A protein surface that mixes greasy and polar side chains poses an awkward problem: a binder has to cover the hydrocarbon without stranding a charge or an amide away from water. The site here, on a DUF4174 domain-containing protein from Vibrio, is such a surface, with leucines, valines and isoleucines set among asparagines and charged residues. The binder is a nanobody. Every structure and binding outcome below comes from computation rather than experiment.

Target sequence: MTKASVTNVISKTLNALITSTVMFMILSVNSLHAYPAYSHSKALPHRSVIYFAPTEDSIVKEFLNEVLINNCQLDERDVVIMVIAESGYTVPAWLVEEFNLDAVTNSYGIPKGSHTAVLIGKDGKEKHRWSGKTDWSLITNIIDEMPMRQQEMQRQSSRCSI

Starting nanobody: EVQLVESGGGLVQPGGSLRLSCAASGRTDSIYPMGWFRQAPGQEREFVALINWEDGLTDYSDSAKGRFTISRDNAKNTVYLQMNSLKPEDTGVYFCAALDLSSGFKGYWGQGTQVTVSS

Predicted structure:
């Protein structure tokens, strides 16, 4: 084998490795853009609210209380709730072990130091975002206008209302 | 899985008192917050009271303030609702509810306990 032949083989192998690495990194970034929309034992589609915050402060604690208050409405709409704080606080706590939280936060363009939340549909796409206090009636109304939600309502009666 | 079991409901005269209990079992070390809801026939489920497990903060509906007290016993994984000065309007099925923070905020509900306030 000439020096030129060995250089061409190494270059082609290096280009293939670089291409695979770039594709993997692009897919990994795209997966981080896709909400971590799974449960460990249940791969059922769900909607999500991700509440981003600087730390576990009184605003976050109030948000968690509101999640319980509105739980029946959220549960019947298949909504999963998460909290991601810049301090490293997360709900659920296992998020830090499974996701790069800085990459998730940056992929949604969350301003540092803000209380910003995003609503994600069952298709994994952002449907709405807001800052500070949550308007749960608005959130449930946005969800109820989604085509898949309208089909769900035809098959199921609400257990939260008459 | 978390299981919630309510007890302590019953028939009481107006002005009387009842103490409801909600025992949590299963994976309870991630429960936060817990609370009580009620439902009268033909009505929506109504928030009554909640307690945050981590810091013990409480919140009450307007109808519960001053009459009801929510408390917890962490050793027993139990939440209590002390209901005083009961009125006929307090009649309904009382449900315990909890969020499981480890499962992405899955809500758990008890089967309910009937409270009837009637002379």
């Amino acid at each position: 084998m000439t020096k030129a032949s060995v250089t061409n083989v190494i270059s082609k192998t290096l280009n293939a490795l670089i291409t695979s690495t770039v594709m993997f990194m692009i897919l990994s970034v795209n997966s981080l853009h896709a909400y971590p929309a799974y449960s460990h034992s249940k791969a059922l589609p769900h909607r999500s609210v991700i509440y981003f915050a600087p730390t576990e402060d009184s605003i976050v604690k109030e948000f968690l209380n509101e999640v319980l208050i509105n739980n029946c409405q959220l549960d019947e709409r298949d909504v999963v709730i998460m909290v991601i704080a810049e301090s490293g606080y997360t709900v659920p706590a296992w998020l830090v072990e499974e996701f790069n939280l800085d990459a998730v936060t940056n992929s949604y363009g969350i301003p540092k130091g803000s209380h910003t939340a995003v609503l994600i549909g069952k298709d994994g796409k952002e449907k709405h975002r807001w800052s500070g206090k949550t308007d749960w009636s608005l959130i449930t109304n946005i969800i109820d206008e989604m085509p898949m939600r309208q089909q769900e309502m035809q098959r199921q009666s609400s257990r939260c209302s008459i | 899985e978390v299981q919630l079991v309510e007890s302590g409901g019953g028939l009481v005269q107006p002005g009387g008192s009842l103490r409801l209990s909600c025992a949590a079992s299963g994976r309870t070390d991630s429960i936060y917050p817990m609370g009580w809801f009620r439902q009268a026939p033909g009505q929506e489920r109504e928030f009554v009271a909640l307690i945050n497990w981590e810091d013990g903060l409480t919140d009450y509906s307007d109808s519960a303030k001053g009459r009801f007290t929510i408390s917890r016993d962490n050793a027993k994984n139990t939440v209590y609702l002390q209901m005083n000065s009961l009125k006929p309007e307090d009649t309904g099925v009382y449900f315990c509810a909890a969020l499981d923070l480890s499962s992405g905020f899955k809500g758990y509900w008890g089967q309910g306990t009937q409270v009837t306030v009637s002379s």

Numbering runs sequentially along each chain and follows no antibody scheme. At the outset, all three of the nanobody's CDR loops and part of its framework meet the target, largely along a helical stretch from Lys61 to Asn71. Each trial mutates the nanobody and is compared with the baseline, the best design so far.

Does N52D/E54Q make the association less stable? Yes, it is predicted to. In CDR2, the binder's Asn52 grazes the target's Lys61 and Asn65, while its Glu54 sits near a like charge, the target's Glu56. The pair removes one acid but adds another nearby. The variant has no reliable pose, and neither mutation can be blamed alone.

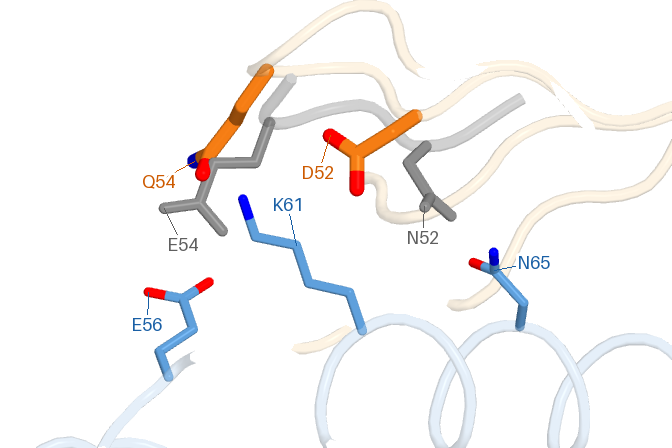
N52D/E54Q near the target's Glu56, Lys61 and Asn65, with old side chains gray, new ones orange and target residues blue. Dashes in these pictures mark polar contacts in a single prediction; the text goes by what most predictions agree on, which may be fewer bonds.

Does L101G/G107D help, hurt or do neither? It hurts badly in the prediction. In CDR3, Leu101 rests on the target's Val91, and Gly107 only brushes the target's Asn71. Losing a hydrophobic contact could be costly, as could forcing a charge into a tight spot, but no dependable structure emerges to tell these apart.

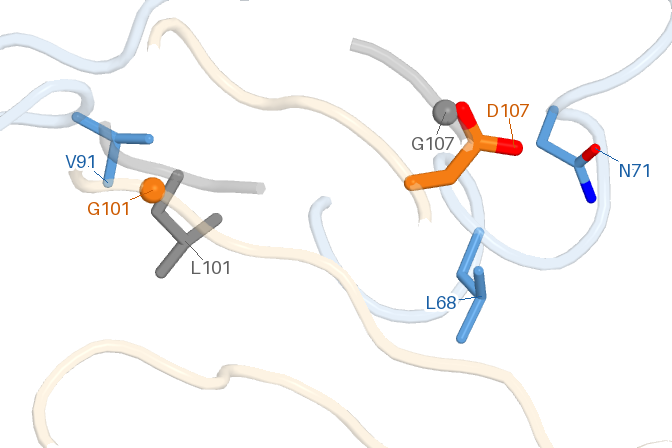
L101G/G107D with the target's Leu68, Asn71 and Val91.

Would M34V/D55N compromise the binder's hold? Yes, a weaker hold is expected, and the pose becomes uncertain. Met34 in CDR1 hardly reaches the target's Leu68, whereas Asp55 in CDR2 forms a salt bridge with the target's Lys61. A neutral amide cannot keep that charge pair, making D55N the likelier culprit.

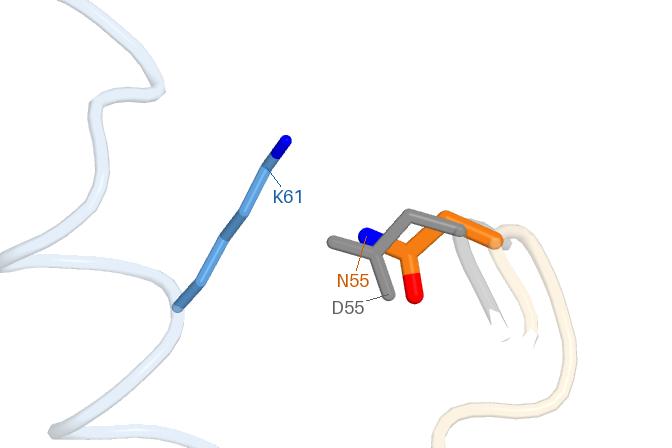
D55N, overlaid on the baseline pose, with the target's Lys61.

Does L101M improve recognition of the target? No, predicted recognition is about the same. Methionine keeps the leucine's contact with the target's Val91 and also reaches its Leu64. One flexible hydrophobic side chain seems to serve as well as the other.

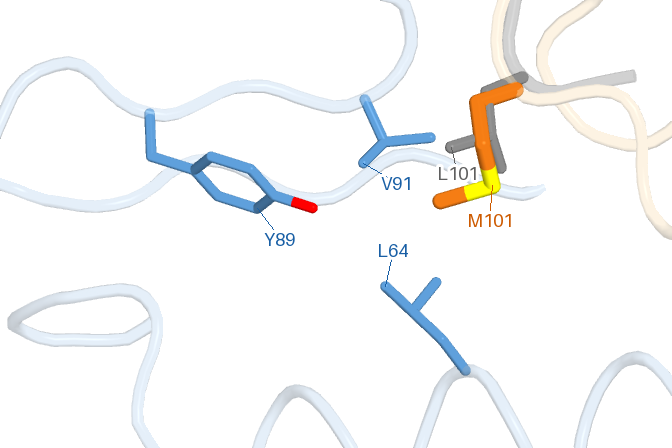
L101M with the target's Leu64, Tyr89 and Val91.

Is it true that G35N and the baseline bind about equally? No, the variant is predicted to bind far worse and has no clear pose. Gly35, in CDR1, lies just within reach of the target's Leu68. Having no side chain, it may leave room for that leucine, room that asparagine would fill with a polar group.

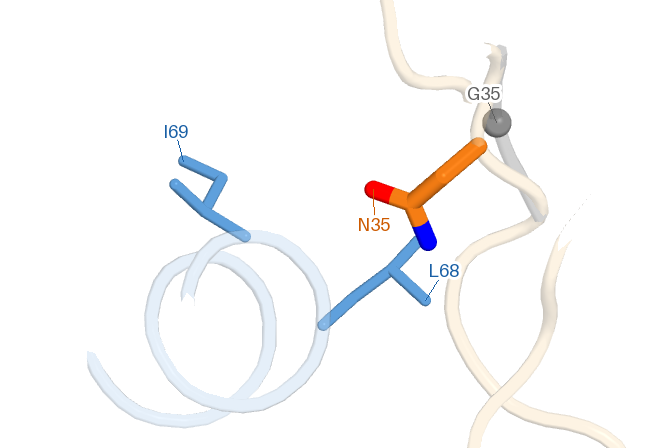
G35N, overlaid on the baseline pose, with the target's Leu68 and Ile69.

Does L99I destabilize the complex? Yes, the modelled association is less stable, with no trustworthy pose. Leu99 in CDR3 lies against the target's Val67, Leu68 and Asn71. Isoleucine is just as greasy but branches closer to the backbone, so shape probably matters here.

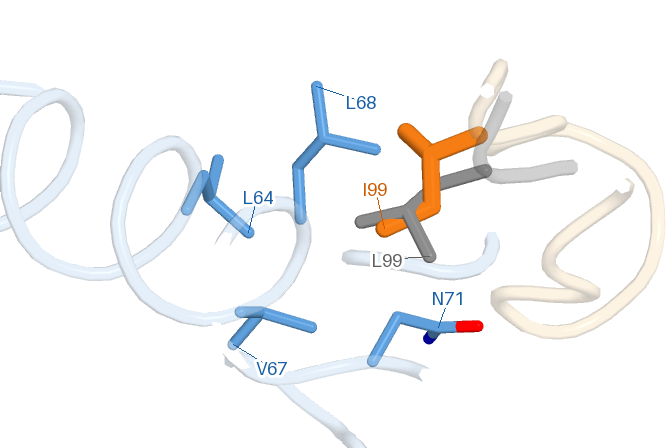
L99I with the target's Leu64, Val67, Leu68 and Asn71.

Is D55E/L101G helpful, harmful or neutral? It is neutral in the prediction. Glu55 preserves the salt bridge to the target's Lys61 and also lies against that side chain. Gly101 merely skims the target's Val91, Pro92 and Ala93. Unless the glutamate is compensating, Leu101 is dispensable, which turns suspicion toward G107D in the earlier pair.

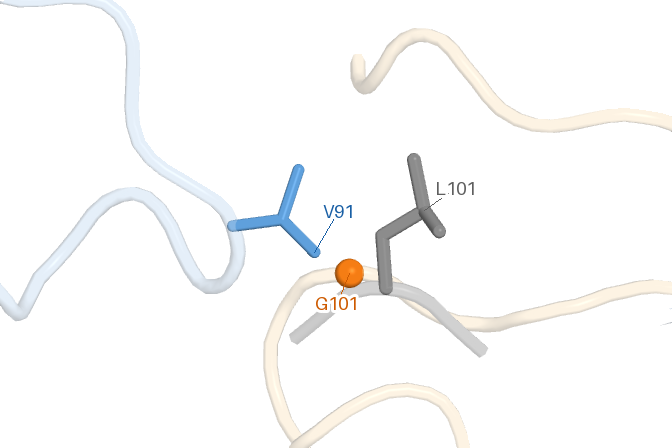
L101G with the target's Val91.

Is F105W likely to loosen the hold? No, the computed hold stays about the same. Phe105 in CDR3 contacts the target's Leu64, Ile81 and Val91. Tryptophan keeps Ile81, trades the other two for Lys42 and Val80, and makes a backbone hydrogen bond to Asn71, while the binder's Leu99 picks up Leu64. Gains and losses apparently cancel, and the starting design remains the baseline.

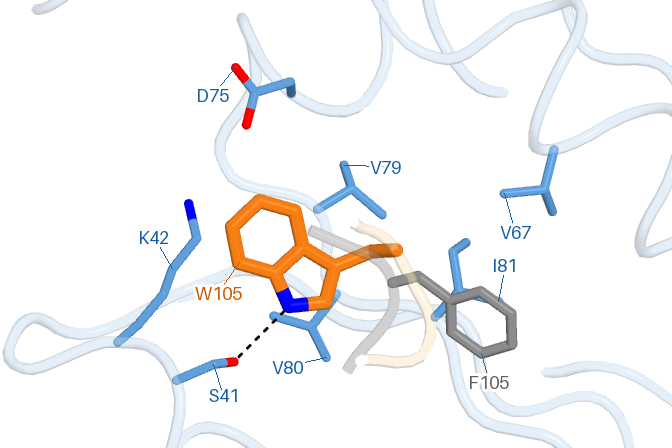
F105W with target residues including Lys42, Val67, Val80 and Ile81.

Does P33V confer better recognition? Yes, predicted recognition improves. Proline and valine both sit against the target's Leu68 from this CDR1 position, so the contacts do not explain the gain. Valine may fit more snugly or free the backbone from proline's ring. P33V joins the baseline.

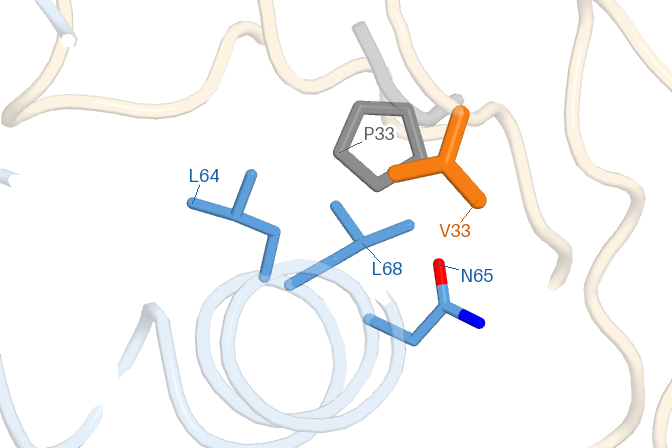
P33V with the target's Leu64, Asn65 and Leu68.

Does Y32W/L101I bind about as well as the baseline? No, it is predicted to bind far worse, without a settled pose. Tyr32 in CDR1 lies on the target's Lys61 and Leu64, and Leu101 on its Val91. Since position 101 has tolerated methionine and glycine, the bulky tryptophan is the stronger suspect, though isoleucine's branching could also interfere.

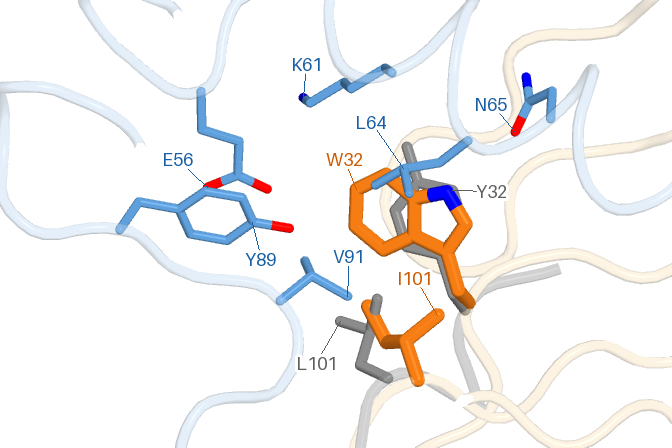
Y32W/L101I with target residues including Lys61, Leu64 and Val91.

Does G107A make the association less stable? No, it becomes far more stable in the model. Where glycine scarcely met the target's Asn71, alanine nestles against it and forms a backbone hydrogen bond to it. The binder's Asn52 also gains a hydrogen bond to the target's Asn65. A methyl group plausibly fills a small gap and steadies the backbone without the charge that aspartate would bring. G107A is carried forward.

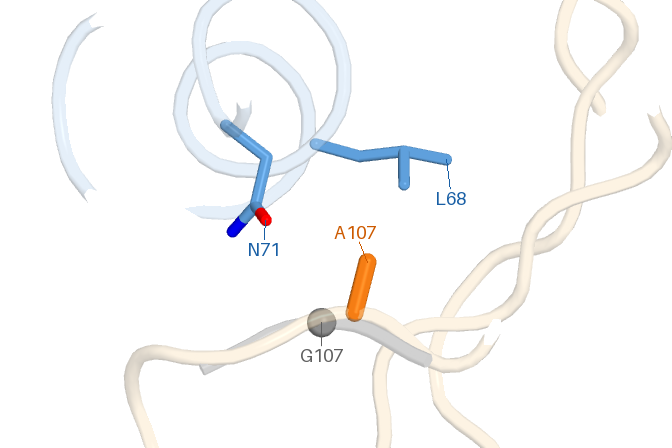
G107A with the target's Leu68 and Asn71.

Does L50Y/L57V help, hurt or change nothing? It helps, by prediction. In CDR2, Tyr50 covers the target's Asn65 and Ile69 as leucine did, and the binder's Val33 and Asn52 now press on Asn65 too. Position 57 makes no lasting target contact before or after. A ring with a polar tip may suit this half-polar, half-greasy patch, but the mutations are not tested separately. Both enter the baseline.

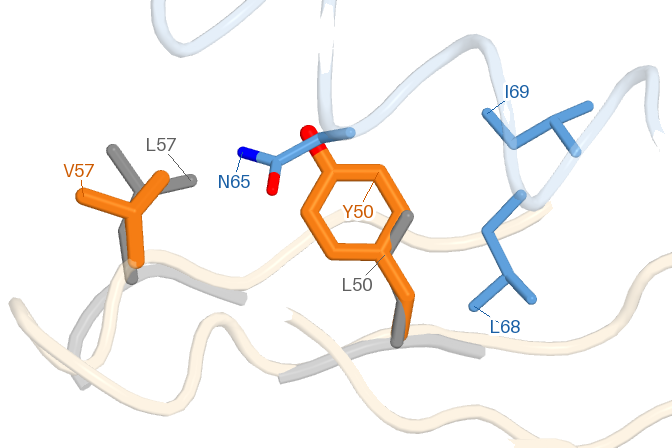
L50Y/L57V with the target's Asn65, Leu68 and Ile69.

Would G35I/Y50K compromise the hold? Yes, severely in the model, leaving no credible pose. Isoleucine adds bulk where Gly35 faces the target's Leu68, and lysine replaces the ring on the target's Asn65 and Ile69 with a charged chain. Either could do the damage, though G35N has already suggested that space at 35 is scarce.

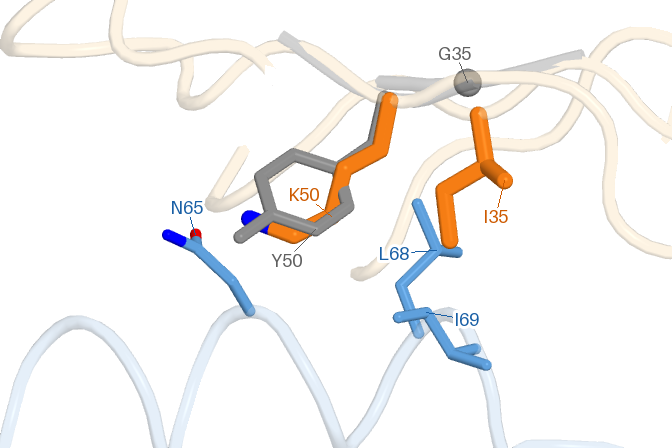
G35I/Y50K, overlaid on the baseline pose, with the target's Asn65, Leu68 and Ile69.

Does S30G/M34V improve recognition? No, computed recognition is essentially unaffected. In CDR1, position 30 has no persistent target contact with either residue, and Val34 grazes the target's Leu68 just as methionine does. The binder's Asn52 loses its packing against the target's Asn65, at no evident cost.

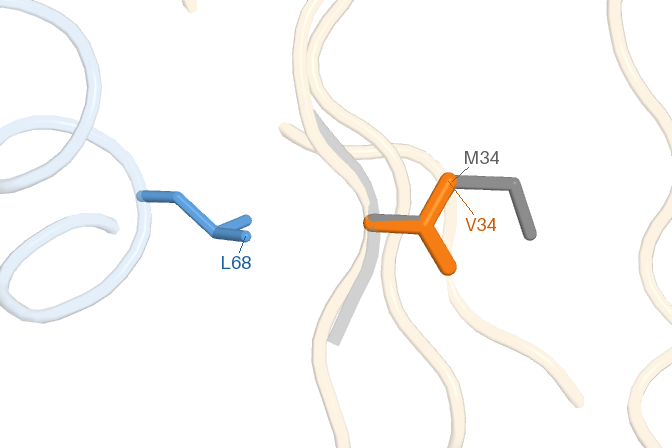
M34V with the target's Leu68.

Do Y32F and the baseline bind about equally? Yes, they are predicted to. Phenylalanine keeps the tyrosine's contact with the target's Leu64 and also meets its Lys61, so the hydroxyl appears unnecessary. Farther away, the binder's framework Gln39 gains a hydrogen bond to the backbone of the target's Cys160 and a contact with Ser161, with no net benefit.

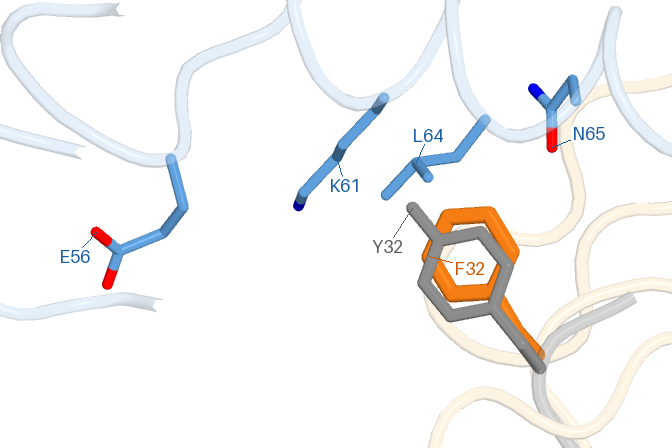
Y32F with the target's Glu56, Lys61, Leu64 and Asn65.

Does Y50I/A97L destabilize the association? Yes, the prediction is far less stable, and its pose is unresolved. Isoleucine removes the ring from the target's Asn65 and Ile69, while leucine enlarges CDR3's Ala97, which sits at the edge of the target's Leu68. Crowding near that leucine is a plausible cause, but the two effects cannot be separated.

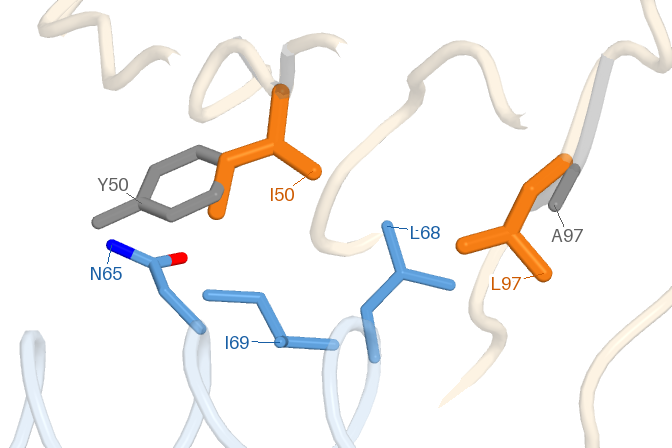
Y50I/A97L, overlaid on the baseline pose, with the target's Asn65, Leu68 and Ile69.

Is M34V by itself a help, a harm or neutral? It is predicted to be neutral. Both side chains make only glancing contact with the target's Leu68, and the binder's Asn52 again stops packing against the target's Asn65. Although the baseline has since changed, this supports D55N as the cause of the earlier M34V/D55N loss.

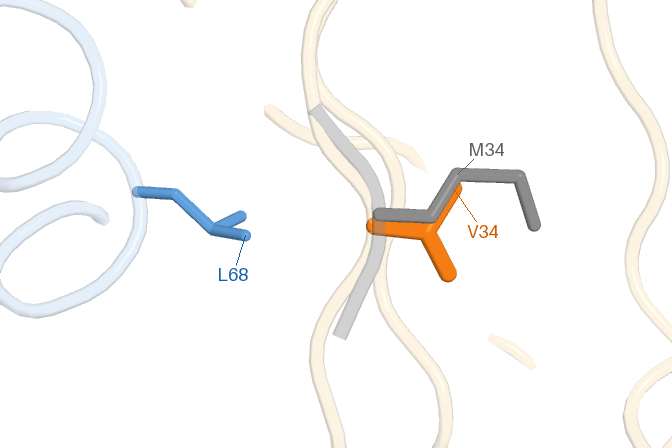
M34V with the target's Leu68.

Would Y32W/G35F weaken the hold? Yes, a far weaker hold is expected, and no firm pose is found. Tryptophan enlarges the ring resting on the target's Leu64, and phenylalanine puts a ring where Gly35 borders the target's Leu68. Every variant with tryptophan at 32 or a side chain at 35 fares badly in the predictions, so both may contribute.

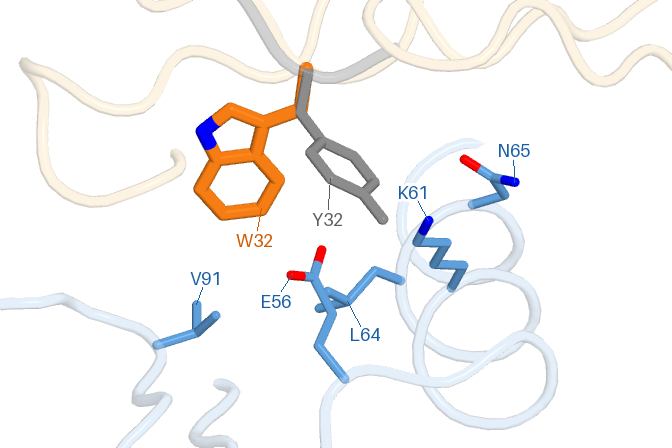
Y32W, overlaid on the baseline pose, with target residues including Lys61, Leu64 and Asn65.

The best design overall carries P33V/L50Y/L57V/G107A. It is predicted to bind far better than the starting nanobody, and its interface is modelled with confidence.

Final nanobody: EVQLVESGGGLVQPGGSLRLSCAASGRTDSIYVMGWFRQAPGQEREFVAYINWEDGVTDYSDSAKGRFTISRDNAKNTVYLQMNSLKPEDTGVYFCAALDLSSGFKAYWGQGTQVTVSS

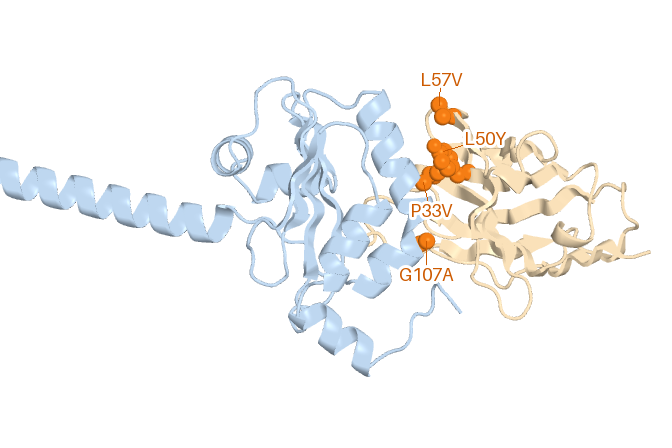
The whole final complex, with the target pale blue, the binder pale orange and the side chains that differ from the start as orange spheres.

What does this target want? The predictions favor close hydrophobic cover over its helix. The binder's Val33, Phe37 and Leu99 surround the target's Leu68, while its Phe37, Phe47 and Tyr50 cover Ile69. A tyrosine or phenylalanine at binder position 32 suits the target's Leu64, and a large aromatic at 105 reaches its Ile81. Binder positions 34 and 101 are more forgiving.

The modelled interface also gives the target's polar residues partners. Its Asn65 meets the binder's Tyr50 and hydrogen-bonds with Asn52, and its Asp75 pairs with the binder's Lys106. Its Asn71 bonds to the binder's backbone at 105 and 107, where alanine at 107 brings the largest predicted gain. An acid at binder position 55 looks worth keeping, although its salt bridge to the target's Lys61 is absent from the final model.

The predictions argue against replacing the binder's Gly35 or swapping its Leu99 for isoleucine. With less certainty, since these appear only in pairs, they also disfavor tryptophan at 32, lysine or isoleucine at 50, leucine at 97, aspartate at 107 and the N52D/E54Q combination.